Met36 is the residue to look at first on this target. It is a flexible, greasy side chain on a helix, and four residues of the starting binder crowd around it: Phe37, Tyr99, Asp110 and Trp112. Around it lie Lys33 on the same helix, a Gly39-Gly40-Pro41 loop, and a second helix showing Glu13, Ala14, Glu17 and His18.

The target is the DUF7662 domain-containing protein from Sphingobium lactosutens. The binder is a nanobody, numbered sequentially along the chain shown, not by an antibody scheme. The structures and the binding outcomes here all come from computation; treat them as a model's reasonable guesses, since nothing was measured.

Target: MRGTEKIMAGKYEALREHLKNCKFAEFELTFAKIEMIIGGPLPKSAYTPQFWANTSDLTQPQRKAIAASGFESFLISGSKKVKFKRL

Starting binder: QVQLVESGGGSVQPGGSLRLSCVVSGYTISRLSIGWFRQVPGKGLEWVSGINYFDRGTYYADSVKGRFTISQDNAKNTVYLQMNSLKPEDTAMYYCAAYDFYSSGGEPKDYWGKGTQVTVSS

Predicted structure:
């Protein structure tokens, strides 16, 4: 279990690190760019708004990483893009 | 200045194999997330495989898992993509791409090669 949980935490840590170092307060990233950042695939659930905008579910590693970076995120429906806004 | 140069593309029949290489200069690959994207003309970029900087793990898109293997040779500063059991659907321009979390300007930065064509057809 260590390898699987560590790998999931590790790849979304890359997203947290990107967001922590980002100088802009509001921007969009495509799924392709996010996959470049994390060096791994987005799961099928990433195609749903709840994956990105569910701020109350911190059991999700992507939610934990995004919230810890001081951002909220929203899926841009139909375009395979995610909007990030610094809180 | 960082450059990524792909090679190893070409034409093969279905079921064949190719090995792509991405030689990186101007930066050490151990400090990058690095991997491969592909694009069919008129379609968006598809992430294929990559090596995550933080855990150094290798990852694959579901469409290539079990057929493709990404690897690195730090002494040659080179990343490889071994592509086996190729299908016509794998036909695309393949790009090496890298991501630097801590570039000298303080902002993250990405680098892209010019691409190498892979064509799978009978």

Each round makes its swap on the running best, which changes only when a variant is predicted to beat it.

### Round 1: Phe54Arg

What Phe54Arg does to binding is, by prediction, weaken it. The running best stays as it is. Phe54 sits in CDR2 and lays its ring against the target's Ala14 and Glu17. The model can't settle on a placement for Arg54, so that contact can't be counted on. The glutamate nearby might seem to invite a positive charge, but the likely problem is swapping a greasy ring for a charged, flexible chain.

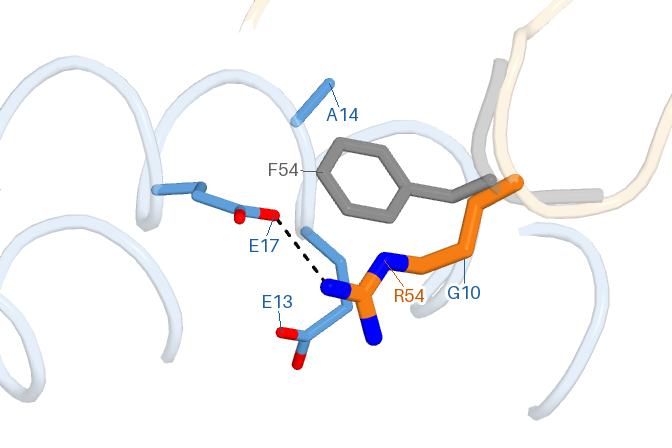
Phe54Arg in close-up, with the old side chain in gray, the new one in orange and target residues Gly10, Glu13, Ala14 and Glu17 in blue. The close-ups each come from a single predicted structure, whose polar contacts are dashed; the text counts only contacts that most of the models share.

### Round 2: Ala97Trp with Tyr102Asn

Predicted interface for Ala97Trp plus Tyr102Asn against the target: likely worse than that of the running best, which is kept. Both positions are in CDR3. Ala97 only grazes the target's Met36, while Tyr102 hydrogen-bonds to Glu17 and rests against it. Neither Trp97 nor Asn102 gets a reliable placement. One residue gains a lot of bulk and the other loses its ring, and this pair can't say which matters more.

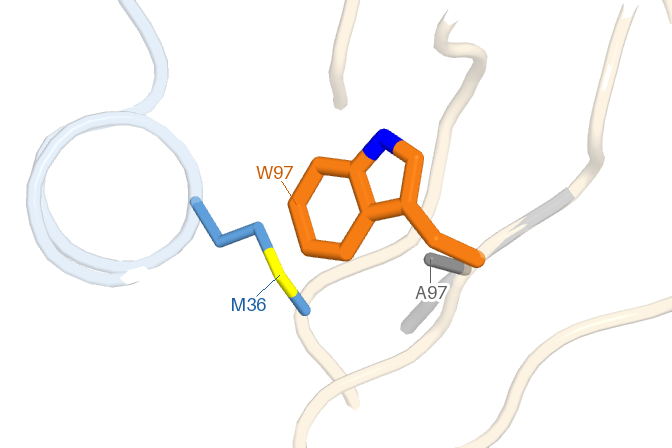
The Ala97Trp site in close-up, with target residue Met36.

### Round 3: Tyr102His

The Tyr102His variant will, by prediction, keep the affinity of the running best, and it isn't carried forward. Tyr102 starts with its hydrogen bond and packing on the target's Glu17; His102 holds no steady contact there. Meanwhile the binder's Phe54 picks up packing on Glu13, which may make up for some of the loss.

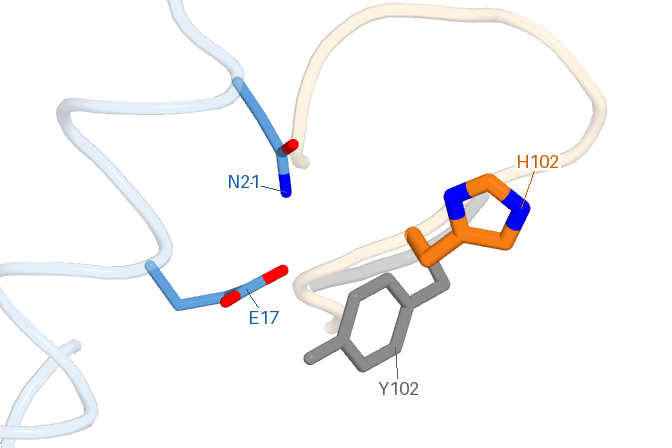
Tyr102His in close-up, with target residues Glu17 and Asn21.

### Round 4: Tyr59His

When Tyr59His is modeled, the complex with the target is unaffected, and the running best stands. Tyr59, at the edge of CDR2, spreads over the target's Ile7, Gly39, Gly40 and Pro41. His59 keeps only Gly40. Elsewhere in the binder, Phe101 now reaches His18 and Asp110 packs on Lys33. Those gains may offset the smaller ring's narrower reach.

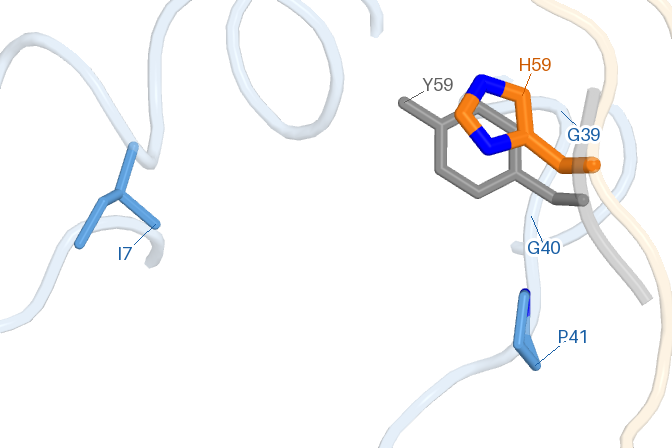
Tyr59His in close-up, with target residues Ile7, Gly39, Gly40 and Pro41.

### Round 5: Asp100Ser with Pro108Gly

What Asp100Ser plus Pro108Gly does to binding is, by prediction, strengthen it, so both swaps carry forward. Both are in CDR3. Residue 100 has no steady target contact before or after. Pro108 packs on the target's His18 and Asn21, and Gly108 gives that up.

The gains appear elsewhere in the binder. Ser33 now hydrogen-bonds to the backbone of Ile37, and Asn52 adds a bond to the backbone of Lys11 and packing on Ile38, while Tyr59 lets go of Gly39. Glycine may let the loop relax into a better overall fit, but the two swaps came together, so neither gets the credit.

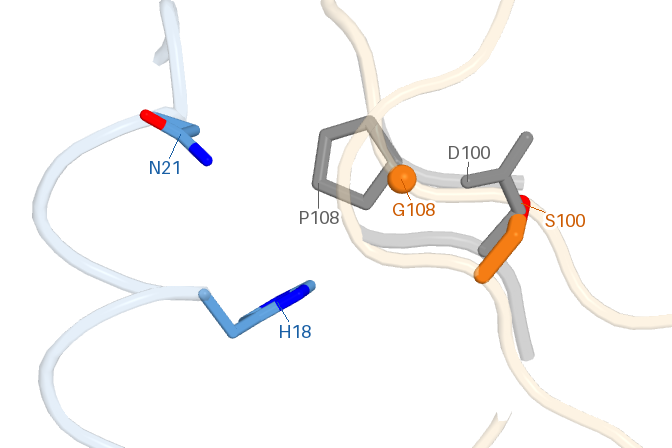
Pro108Gly and Asp100Ser in close-up, with target residues His18 and Asn21.

### Round 6: Asp110Ser

Predicted interface for Asp110Ser against the target: likely better than that of the running best, so the swap carries forward. Asp110, late in CDR3, forms a salt bridge with the target's Lys33 and packs on Met36. Ser110 keeps the packing and trades the salt bridge for a hydrogen bond to Lys33. The contact list alone doesn't explain a gain. One possibility is that a small neutral side chain gives up its water more cheaply than a charged one.

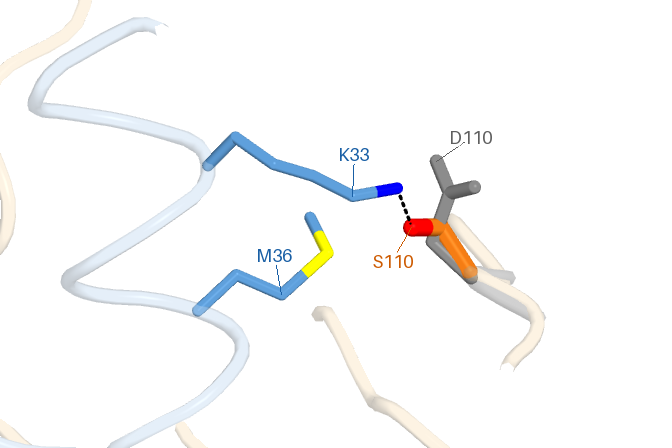
Asp110Ser in close-up, with target residues Lys33 and Met36.

### Round 7: Phe54Leu

The Phe54Leu variant will, by prediction, lose a great deal of affinity for the target, and the running best stays. By now Phe54 packs on the target's Glu13, Ala14 and Glu17. Leu54 keeps the first two and drops Glu17.

Its neighbors shift too. Tyr53 gains Ala14 and Phe101 gains His18, but Asn52 loses its packing on Lys11, Tyr102 its packing on Glu17, and Phe101 a backbone hydrogen bond to Asn21. Leucine is greasy but lacks the flat ring, which is probably what this spot misses.

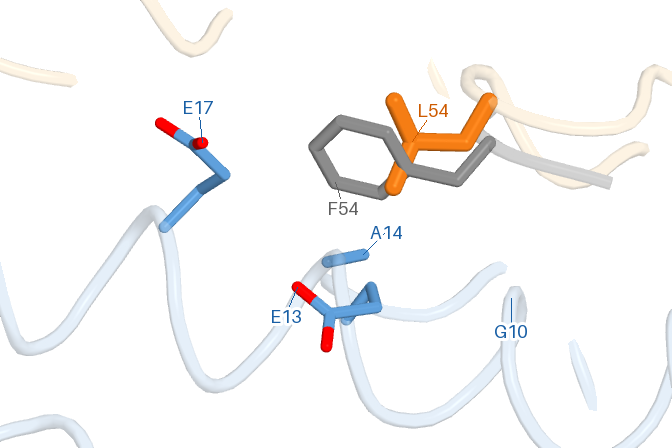
Phe54Leu in close-up, with target residues Gly10, Glu13, Ala14 and Glu17.

### Round 8: Gly108Pro with Ser110Asp

When Gly108Pro plus Ser110Asp is modeled, the complex with the target is strongly destabilized, and the running best stays. This pair puts back two of the starting CDR3 residues. Asp110 regains its salt bridge with the target's Lys33 and still packs on Met36, while Pro108 merely brushes His18. The backbone bond from the binder's Phe101 to Asn21 disappears. Round 6 already favors serine at 110; the stiffer proline may add to the damage, though the pair can't prove it.

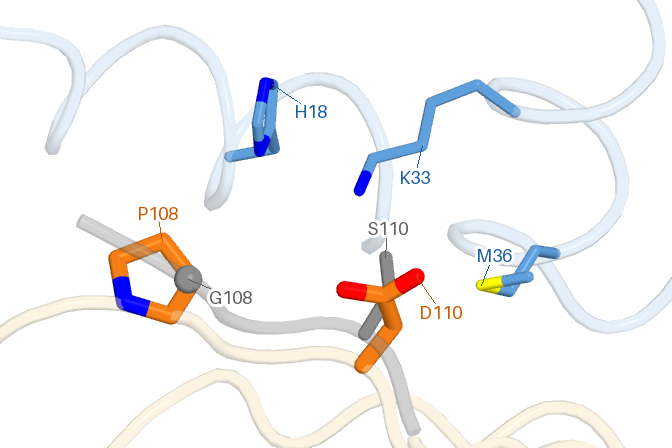
Ser110Asp and Gly108Pro in close-up, with target residues His18, Lys33 and Met36.

### Round 9: Ser33Asn

What Ser33Asn does to binding is, by prediction, weaken it, and the running best is unchanged. Ser33, in CDR1, hydrogen-bonds to the backbone of the target's Ile37. Asn33 does that and more, bonding to the backbone of Met36 as well and packing on Gly39. Glu107 also gains packing on Cys22.

The cost falls on the binder's Asn52, which loses its bond to the backbone of Lys11 and its packing on Lys11 and Ile38. The bulkier side chain probably disturbs that neighboring contact.

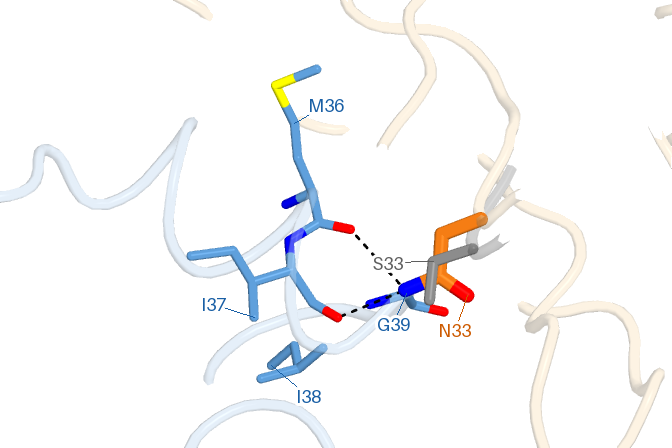
Ser33Asn in close-up, with target residues Met36, Ile37, Ile38 and Gly39.

### Round 10: Ser33Thr

Predicted interface for Ser33Thr against the target: likely better than that of the running best, so threonine carries forward. Thr33 keeps the hydrogen bond to the backbone of the target's Ile37, and the binder's Tyr59 packs on Gly39 again. Threonine is serine plus one methyl group, which may fill a little space without pushing anything away.

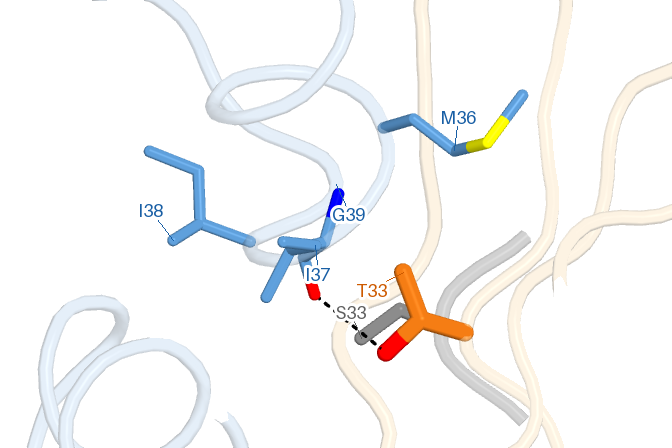
Ser33Thr in close-up, with target residues Met36, Ile37, Ile38 and Gly39.

### Round 11: Tyr102Pro

The Tyr102Pro variant will, by prediction, lose affinity for the target, so the running best stays. Tyr102 bonds to and packs on the target's Glu17; Pro102 packs on Asn21 instead. Phe101 also loses its backbone bond to Asn21, and Glu107 its packing on Lys23. Proline can't make the tyrosine's side-chain hydrogen bond, and its rigidity may upset the loop around it.

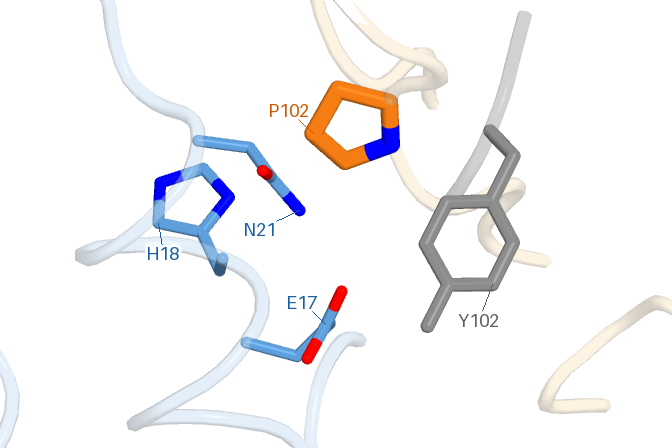
Tyr102Pro in close-up, with target residues Glu17, His18 and Asn21.

### Round 12: Phe54Leu again

When Phe54Leu is modeled, now alongside Thr33, the complex with the target is strongly destabilized, and the running best stays. Leu54 again holds the target's Glu13 and Ala14 but loses Glu17, and Phe101 again loses its backbone bond to Asn21. The new threonine doesn't change the verdict: the site still seems to want an aromatic ring.

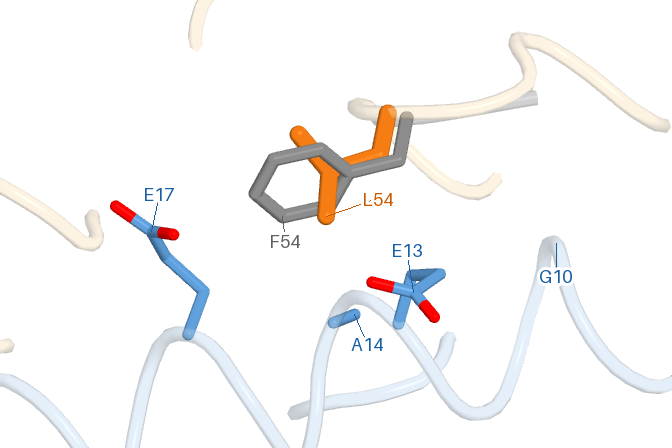
Phe54Leu on the Thr33 background in close-up, with target residues Gly10, Glu13, Ala14 and Glu17.

### Round 13: Thr33Tyr

What Thr33Tyr does to binding is, by prediction, weaken it badly, and the running best stays. Thr33 has its bond to the backbone of the target's Ile37. Tyr33 finds no dependable placement, so that bond can't be assumed. The likely reason is size: a large ring is a poor stand-in for a small side chain here.

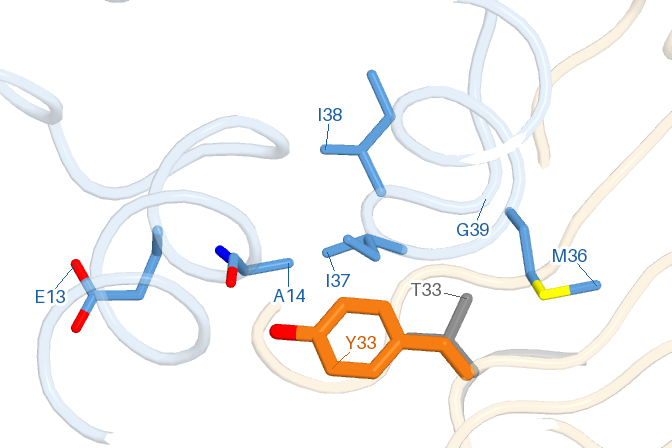
Thr33Tyr in close-up, the variant laid onto the earlier design's pose, with target residues Glu13, Ala14, Met36, Ile37, Ile38 and Gly39.

### Round 14: Tyr99Phe

Predicted interface for Tyr99Phe against the target: likely equal to that of the running best, which stays in place. Tyr99, in CDR3, hydrogen-bonds to the target's His18 and packs on His18, Lys33, Met36 and Ile37. Phe99 loses the bond and keeps all the packing, while the binder's Phe101 adds contact with His18. The ring probably matters more here than the hydroxyl.

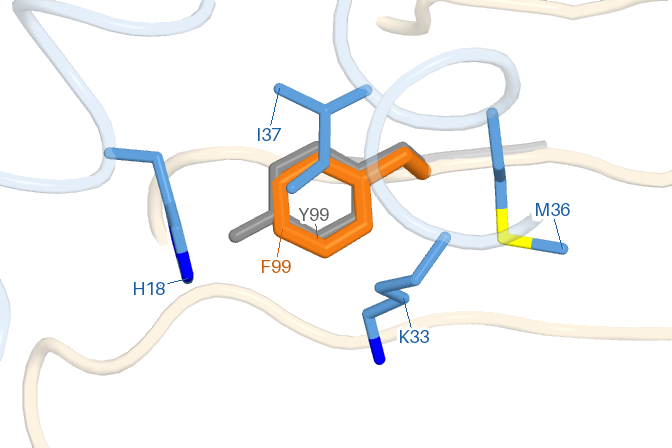
Tyr99Phe in close-up, with target residues His18, Lys33, Met36 and Ile37.

### Round 15: Asn52Asp

The Asn52Asp variant will, by prediction, lose affinity for the target, and the running best stays. Asn52, in CDR2, hydrogen-bonds to the backbone of the target's Lys11 and Ile38. Asp52 loses both bonds and just skims Ile38. Ser110 gains packing on Lys33, but Thr33 loses its bond to Ile37, Phe54 its contact with Glu13, and Tyr59 its contact with Lys11. Asparagine and aspartate are nearly the same size, so the added negative charge is the likely culprit.

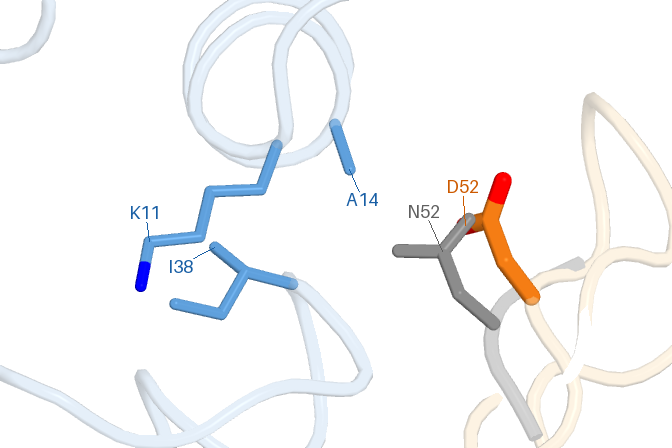
Asn52Asp in close-up, with target residues Lys11, Ala14 and Ile38.

### Round 16: Phe54Asp

When Phe54Asp is modeled, the complex with the target is strongly destabilized, and the running best stays. Phe54's packing on the target's Glu13, Ala14 and Glu17 has no reliable replacement, because Asp54 isn't placed with confidence. A small negative side chain loses the ring and probably also repels the two glutamates.

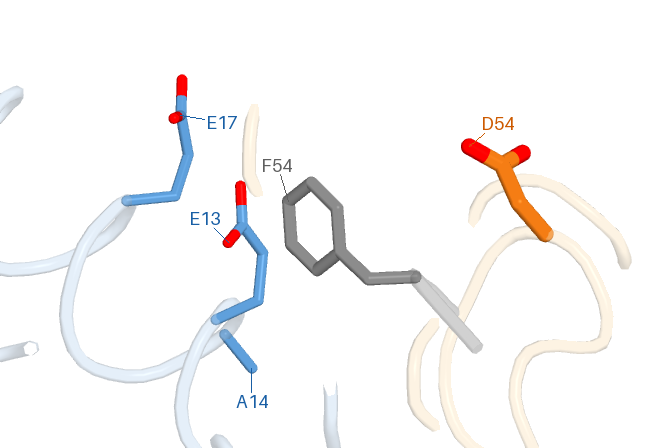
Phe54Asp in close-up, the variant laid onto the earlier design's pose, with target residues Glu13, Ala14 and Glu17.

### Round 17: Gly106Asn

What Gly106Asn does to binding is, by prediction, leave it as is, and the swap isn't carried forward. Gly106, in CDR3, lies at the fringe and scarcely meets the target's Asn21. Asn106 does no better. A polar side chain with nothing firm to hold probably has little to add.

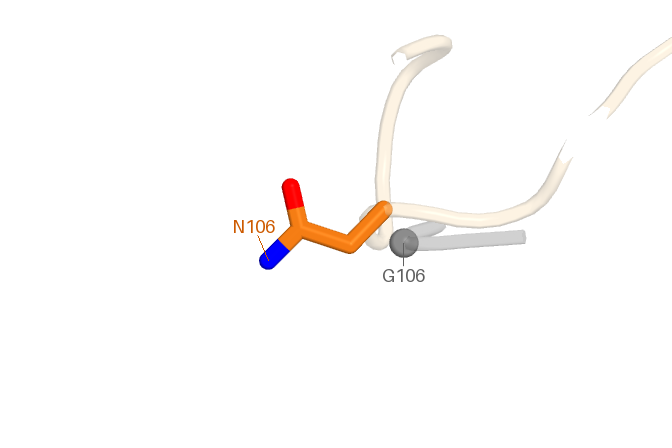
Gly106Asn in close-up, with no target residue close enough to be drawn.

### Round 18: Tyr99His with Phe101Leu

Predicted interface for Tyr99His plus Phe101Leu against the target: likely worse than that of the running best, which stays. His99 keeps the hydrogen bond to the target's His18 and the packing on Met36 and Ile37, but loses packing on His18 and Lys33. Leu101 keeps Glu17 and the backbone bond to Asn21, gains His18, and loses Ala14 and Ile37. Less aromatic surface is a plausible cause, but the pair doesn't show which swap costs more.

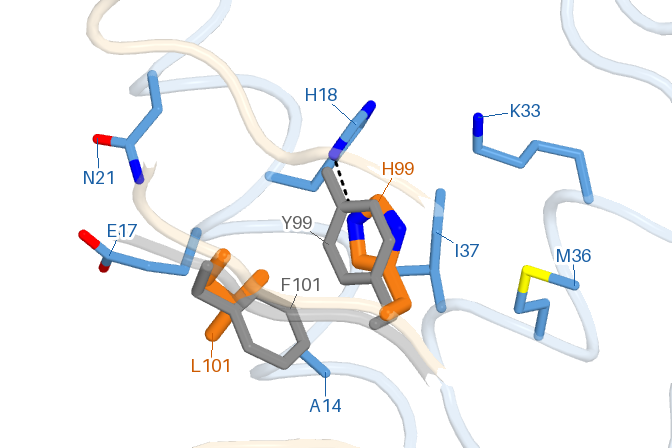
Phe101Leu and Tyr99His in close-up, with target residues Ala14, Glu17, His18, Asn21, Lys33, Met36 and Ile37.

### What this target wants from a binder

The overall best is the design from round 10. It carries Ser33Thr, Asp100Ser, Pro108Gly and Asp110Ser, and its predicted binding is far better than the starting binder's.

Final binder: QVQLVESGGGSVQPGGSLRLSCVVSGYTISRLTIGWFRQVPGKGLEWVSGINYFDRGTYYADSVKGRFTISQDNAKNTVYLQMNSLKPEDTAMYYCAAYSFYSSGGEGKSYWGKGTQVTVSS

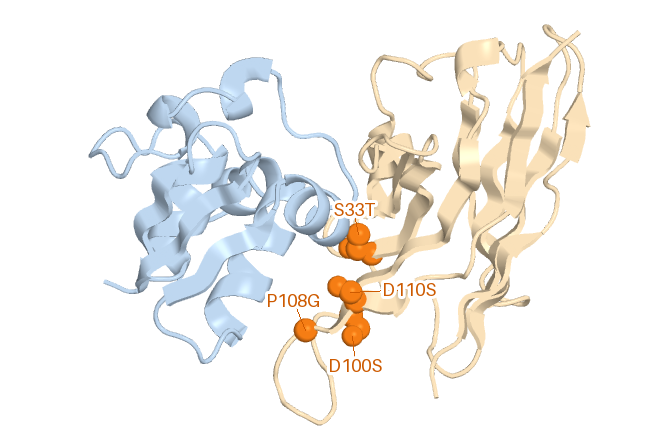
The whole final complex, with the target in pale blue, the binder in pale orange and the side chains that differ from the start as orange spheres.

The predictions favor an aromatic ring at 54, against the target's Glu13, Ala14 and Glu17. Arginine, leucine and aspartate all lose there, so neither greasiness nor charge alone is enough. An aromatic at 99 also looks valuable over Met36 and Ile37, and phenylalanine does as well as tyrosine. Phe101 probably belongs to the same aromatic patch, though it was only tested alongside another swap.

Near the target's Ile37 and Ile38, the predictions favor small or neutral polar side chains that bond to the backbone: threonine at 33, ahead of serine, and asparagine at 52. Avoid asparagine or tyrosine at 33, and a negative charge at 52.

At 110, facing Lys33, serine is favored over aspartate, a reminder that a salt bridge doesn't guarantee a stronger predicted interface. Glycine at 108 looks better than proline, but it always changed together with another residue, so hold that one loosely.

Positions 59 and 102 both tolerate histidine, but proline at 102 is predicted to hurt. Position 106 has little influence, at least for the one swap tried.